The target is a CDGSH-type iron-binding zinc finger protein from Bacteroides, or possibly one domain of it: METEENMVAITATPNGPFIVEGNFKLIDREGKTEVRKGRIALCRCGRSYKQPFCDGTHRKIHYNDLSLK

The starting design was a 92-residue minibinder: SRNFIIIDVLDDGRILLTLRVDGRPVFAQLFDADGRFLRSSPLSAERYERLRARSRLRAHVPVGEADLERVAEFFRALARGRSPTLVFPNPQ

Computed backbone of the complex, before any changes:
């Protein structure tokens, strides 16, 4: 039986966040740990209301936004 | 696994990217909130720890030993101002 062995992909965008896809662990400031399988974008665009995650605000700013979605 | 790419999002929006090998930070890079490269490793141990203490979110991405060279190349490309993509299999 094969599991779907996920590849890990980290994309460094020229004007924005690091996009991380795959299996990884997230640890917040209080030490709370969450295992993730999926895709996240790590950014601070100055206008995101859900920092440290991008919430789509980059699309609306429209400066060469290669980082999201 | 004792090899990780660690991504810290700091409270001022900067991103600290670390490669840990065998539990030790061997390479660290600091980026501003827009992802522009600010500093390559190594930082002094004191400065590195001060930066890490400002982390509000930390991602731990495991790396297999067979892929460490590929990861090192990714870090080097970042230090040269490139926008690389890194792909490798999740270690088991």
């Amino acid at each position: 039986m094969e599991t779907e062995e996920n590849m890990v992909a980290i994309t460094a965008t020229p004007n924005g966040p690091f996009i991380v896809e795959g299996n990884f662990k997230l640890i917040d400031r209080e030490g709370k740990t969450e295992v993730r399988k999926g895709r996240i974008a790590l950014c601070r665009c100055g206008r995101s209301y859900k920092q440290p995650f991008c919430d789509g605000t980059h699309r609306k700013i429209h400066y060469n936004d290669l980082s999201l979605k | 696994s004792r090899n990780f790419i660690i991504i810290d999002v700091l409270d001022d929006g900067r991103i600290l990217l670390t490669l840990r090998v065998d539990g030790r930070p061997v390479f660290a890079q600091l980026f501003d909130a827009d992802g522009r490269f600010l500093r390559s490793s190594p930082l002094s141990a004191e400065r590195y720890e001060r930066l890490r203490a400002r982390s509000r979110l930390r991602a731990h991405v495991p790396v297999g030993e067979a892929d460490l060279e590929r990861v090192a190349e990714f870090f080097r490309a970042l230090a040269r101002g490139r926008s690389p993509t890194l792909v490798f299999p999740n270690p088991q």

In the starting model, two binder strands paired with the target backbone, one along target Asn6 to Ala12 and the other along Lys25 to Arg29. Hydrophobic binder side chains covered target Ile10, Phe18, Leu42, Pro52 and Phe53. Every structure and binding outcome here was computed, and nothing was measured. Each trial was compared with the parent, the best design up to that point.

The first trial was S83K, after which the binder was predicted to hold the target more tightly. In this binder loop, serine had touched only target Pro14, while lysine reached Ala12 as well. The longer side chain probably helped by covering more surface. This became the parent.

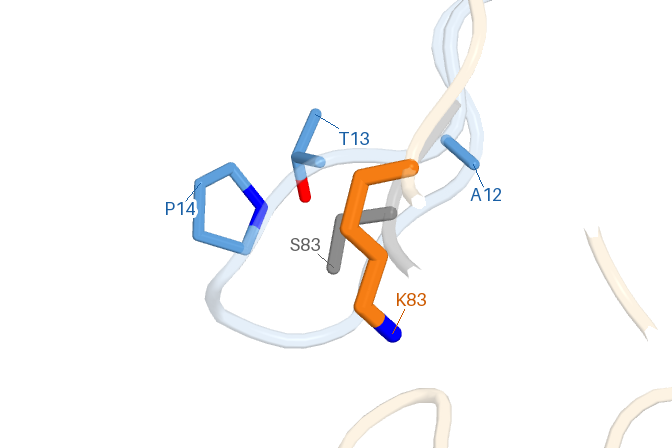
S83K beside target Ala12, Thr13 and Pro14, with the old side chain gray, the new one orange and target residues blue. Only one of the repeated predictions is pictured each time, with dashes for its possible hydrogen bonds; the text follows the consensus of the predictions, so the two can differ.

With F74W+F88V, predicted affinity stayed about level. Tryptophan on the binder's second helix kept phenylalanine's contact with target Ile10. Binder Val88 stopped packing against target Val8 but kept their backbone hydrogen bond, suggesting that the strand pairing could manage with a smaller side chain. Neither substitution was kept.

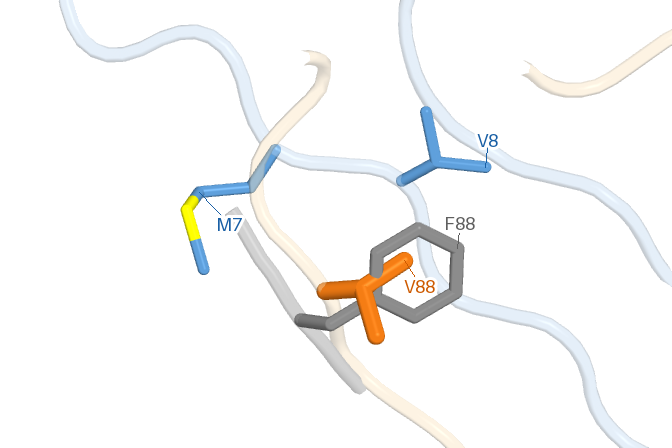
F88V beside target Met7 and Val8.

Making S55L+L57W would probably compromise binding, according to the prediction. Binder position 55 still only grazed target Arg29. Binder Trp57 kept leucine's contacts with target Leu26, Pro52 and Phe53 and added Ile40 and Leu42, but binder Val9 lost target Leu42 and binder Arg56 lost target Pro52. The large ring may have crowded its neighbors, though it was not tested alone. The parent stood.

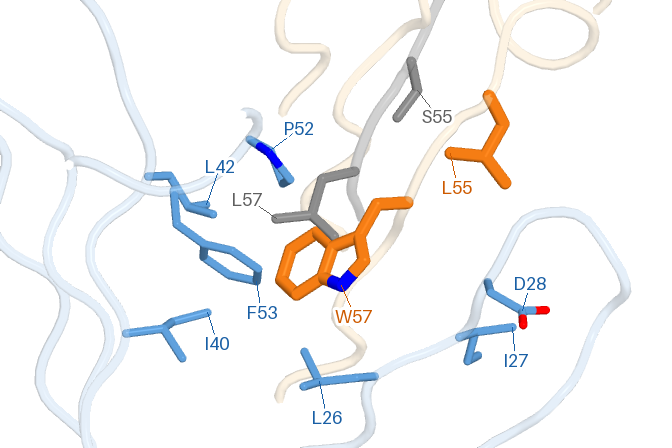
S55L+L57W with target Leu26, Ile40, Leu42, Pro52 and Phe53.

Set against the parent, H60N+F88H was predicted to be far worse. Binder His60 and Phe88 had each sat in a paired strand, bonding to and resting against target Lys25 and Val8, respectively. The variant could not be placed reliably on the target, so its contacts are unknown. Disturbing both strands may have been too much, and the pair was dropped.

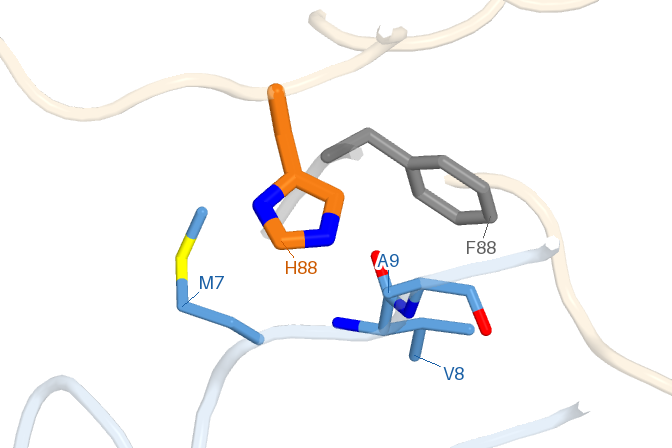
F88H laid onto the parent's pose, beside target Met7, Val8 and Ala9.

Relative to the parent, F88M seemed to leave modelled complex formation unaffected. Methionine preserved both the backbone bond and the packing with target Val8, although binder Val87 lost touch with target Ala9. An aromatic ring was apparently unnecessary here. The parent kept Phe88.

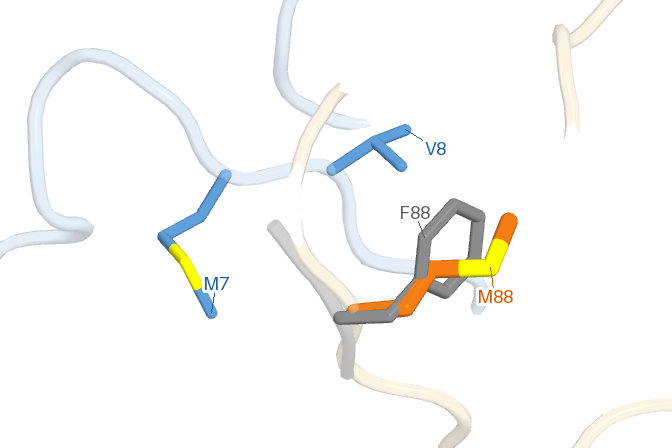
F88M beside target Met7 and Val8.

Following A59V+E69A, the binder was expected to bind far more tightly. Binder Ala59, in a paired strand, had scarcely reached the target, whereas valine settled against target Phe24, Leu26 and Ile40. Valine suits strands, and filling this hydrophobic space is the likeliest explanation. Binder helix position 69 made no steady contact before or after, but its contribution was not separated out. Both substitutions were carried forward.

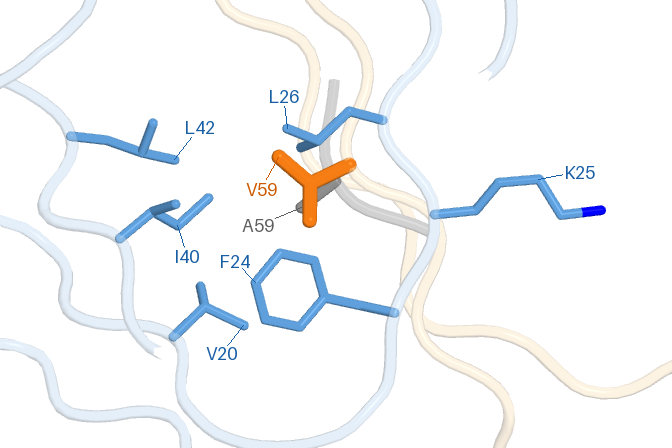
A59V with target Val20, Phe24, Leu26, Ile40 and Leu42.

With L86G, predicted affinity fell below the parent's. This binder strand position kept its backbone bond to target Ile10, so its own contacts do not explain the drop. Elsewhere, binder Ile7 traded target Leu42 for Phe18, and binder Lys83 lost target Thr13. Flexible glycine may have loosened the strand, and leucine stayed.

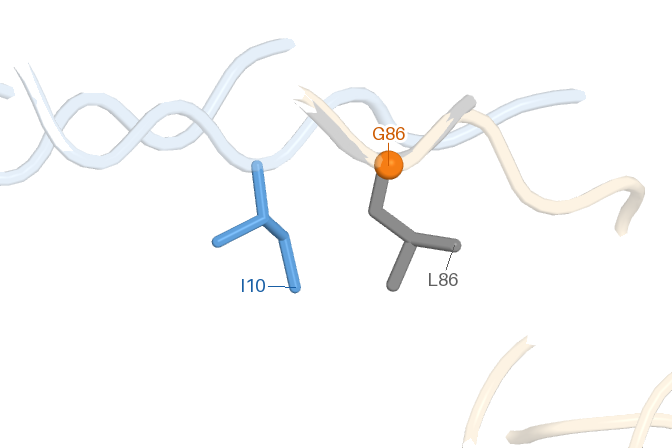
L86G beside target Ile10.

If A33N+L57P were made, binding would be expected to suffer badly. Binder loop position 33 remained at the fringe of the interface. Binder Pro57 touched only target Pro52, giving up Leu26 and Phe53, while binder Asp34 and Gly35 lost hydrogen bonds to target Tyr63 and Arg44. Proline fits strands poorly, but the asparagine could also have upset its loop. Neither was retained.

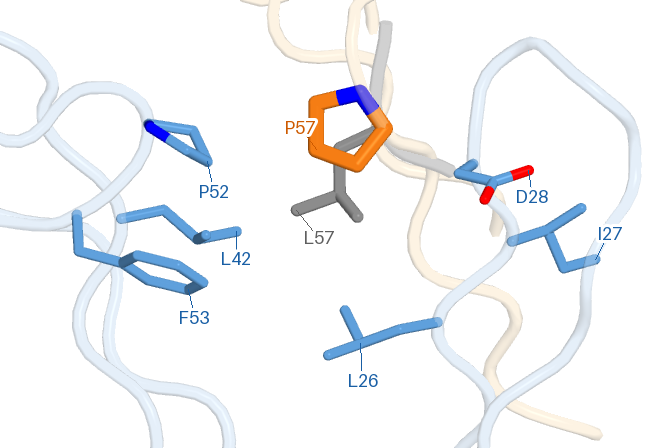
L57P with target Leu26, Leu42, Pro52 and Phe53.

The computed comparison of F74T with the parent came out far worse. Binder Phe74 had reached from its helix to target Ile10, while threonine made no steady contact. The binder shifted on the target, gaining some contacts but losing others with target Leu42, Arg44 and Tyr63. Since tryptophan had been tolerated, this position probably needs hydrophobic bulk. Phe74 remained.

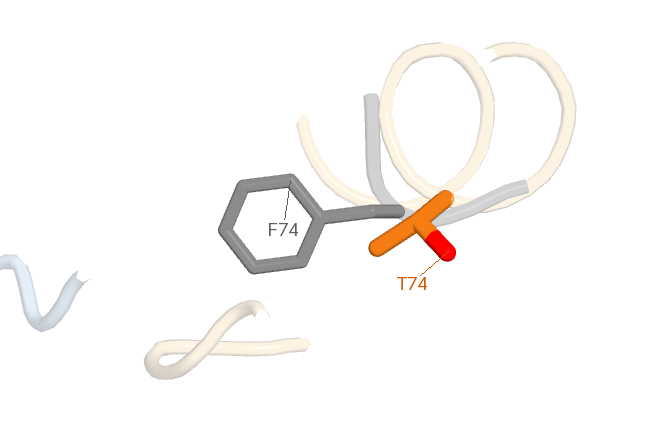
F74T, with the old binder laid onto the new pose.

Compared with the parent, I6D+H60E appeared to favor complex formation in the prediction. Binder Glu60 kept histidine's backbone bond to target Lys25 and its packing against Ile27, and added a salt bridge to that lysine. Next door, binder Val59 gained target Val20 and Leu42. Binder strand position 6 had no steady contact in either form, so the charge pairing is the more plausible cause, though it was not isolated. Both substitutions entered the parent.

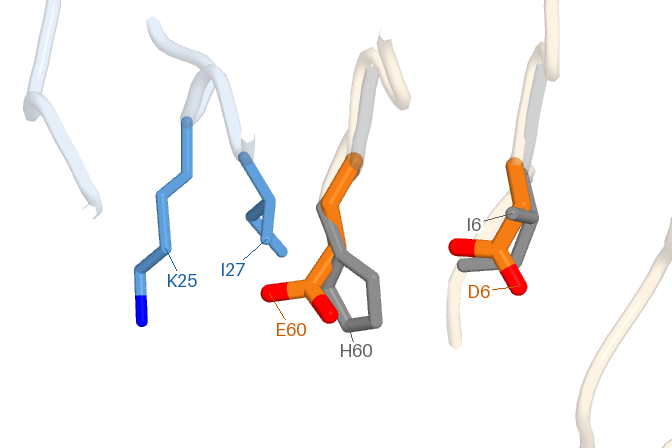
I6D+H60E with target Lys25 and Ile27.

After L43A+K83D, the binder was predicted to bind much less tightly. Binder loop position 43 had no lasting target contact either way. In this parent, binder Lys83 lay against target Ala12, Thr13, Pro14, Arg44, Asp65 and Ser67, and aspartate kept only Thr13 and Pro14. That lost reach could explain the result, although this trial alone could not clear L43A. The pair was discarded.

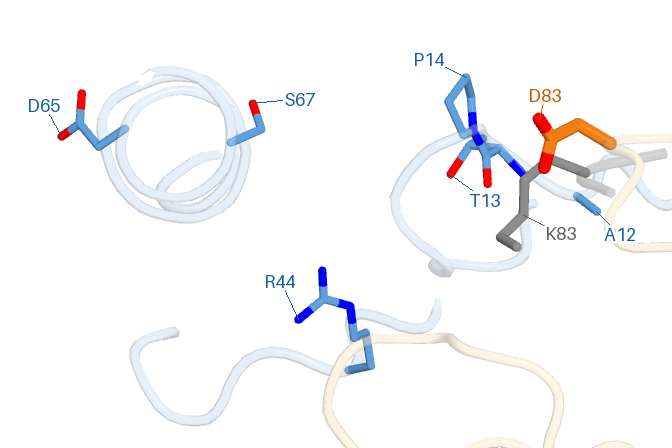
K83D with target Ala12, Thr13, Pro14, Arg44, Asp65 and Ser67.

With D34E+G81K, the parent's computed affinity was roughly retained. Binder Glu34 kept a backbone hydrogen bond to target Tyr63 but lost aspartate's salt bridge to target Arg47. Binder Lys81 kept glycine's backbone bond to target Leu68 and added packing against it. The two loop changes may have offset each other, and neither was adopted.

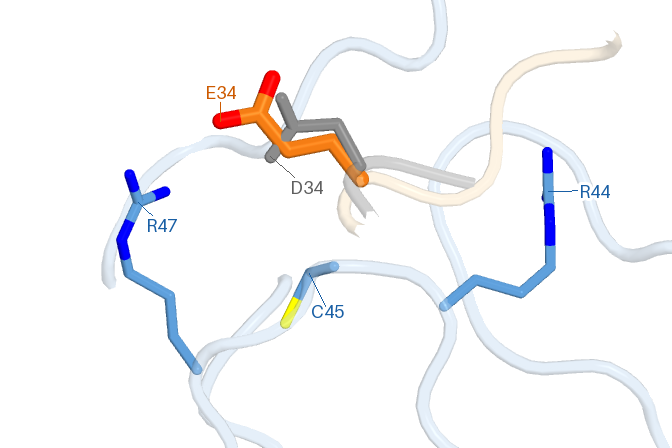
D34E beside target Arg44, Cys45 and Arg47.

Introducing V59I+V61F would, by prediction, severely weaken binding. Binder Ile59 held on to target Phe24, Leu26 and Leu42 but lost Val20 and Ile40. On the same strand, binder Phe61 extended valine's contact with target Ile10 to Val8, Val20 and Phe24. Two larger side chains probably overfilled a shared space, a reminder that more contacts need not mean a better fit. Both valines stayed.

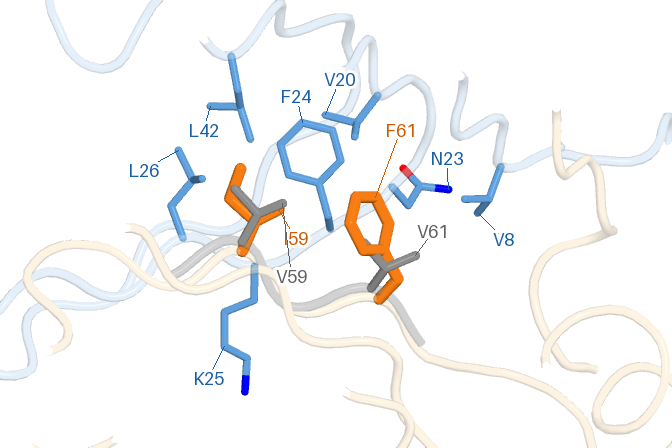
V59I+V61F with target Val8, Val20, Phe24, Leu26 and Leu42.

Weighed against the parent, A33S+S55Q was predicted to be about equivalent. Binder Ser33, like alanine, only brushed target Arg44, Cys45 and Gly46. Binder Gln55 formed hydrogen bonds to the backbone of target Ile27 and Asp28 that serine had lacked, while binder Arg54 lost its bond to target Arg29. The new bonds may simply have replaced bonds to water. The parent was unchanged.

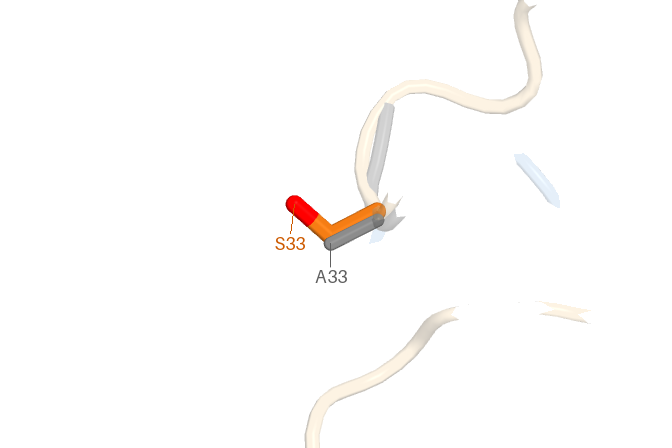
A33S in close-up.

Relative to the parent, K83D alone seemed to strongly disfavor the modelled complex. Aspartate again touched only target Thr13 and Pro14, and binder Asp34 and Arg36 lost their links to target Arg47 and Asn64. This substitution was therefore enough for a large predicted loss without L43A. Although binder Lys83 sat near the positive target Arg44, reversing its charge did not help, perhaps because aspartate is short and target Asp65 is also nearby. Lysine stayed.

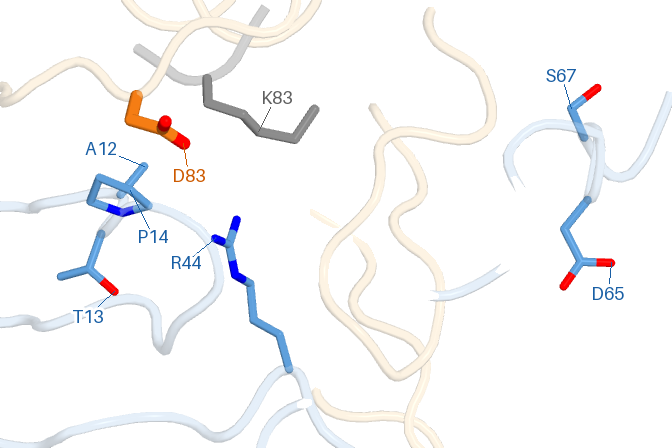
K83D beside target Ala12, Thr13, Pro14, Arg44, Asp65 and Ser67.

Following T85S, the binder was expected to bind about as tightly as the parent. Threonine in this binder strand had only skimmed target Ile10 and Thr11, while serine touched Thr11 and hydrogen-bonded to it. Binder Asp11 and Asp34 lost their salt bridges, which may have cancelled any gain. The substitution was not kept.

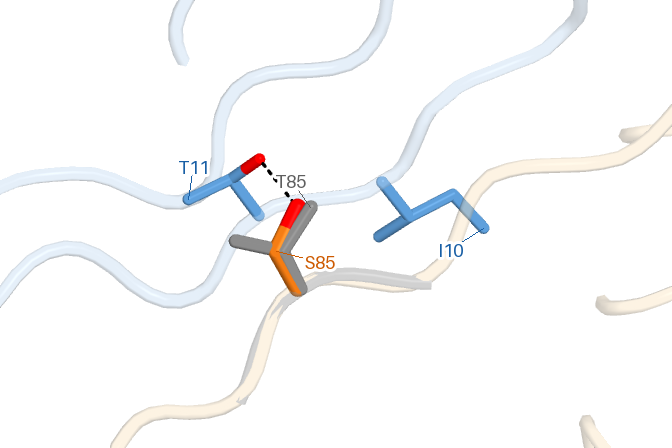
T85S beside target Ile10 and Thr11.

The best design overall carried I6D+A59V+H60E+E69A+S83K. It was predicted to bind far better than the start, with a confidently modelled interface.

Its sequence was: SRNFIDIDVLDDGRILLTLRVDGRPVFAQLFDADGRFLRSSPLSAERYERLRARSRLRVEVPVGEADLARVAEFFRALARGRKPTLVFPNPQ

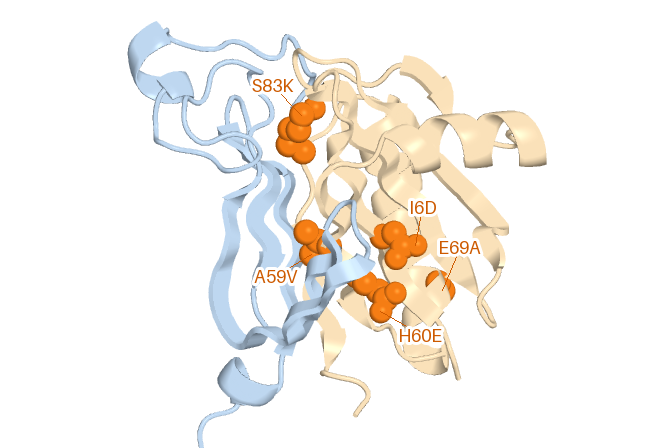
The final complex, with the target pale blue, the binder pale orange and side chains that differ from the start as orange spheres.

For this target, the predictions favor a binder that pairs its strands with the target backbone around Val8 to Ile10 and Lys25 to Ile27, supported by hydrophobic side chains that fit without crowding. On the binder, that means Leu57 against target Leu26, Pro52 and Phe53, Val59 in the patch around target Phe24 and Ile40, and Val61 plus a large aromatic at 74 over target Ile10. Binder position 88 accepted several hydrophobic residues.

Around that core, the predictions favor a long lysine at binder position 83 and probably a glutamate at 60, facing target Lys25. They argue against aspartate at binder position 83, threonine at 74 and glycine at 86. Less certainly, because these came in paired substitutions, they also discourage proline or tryptophan at 57, enlarging 59 and 61 together, and combining asparagine at 60 with histidine at 88.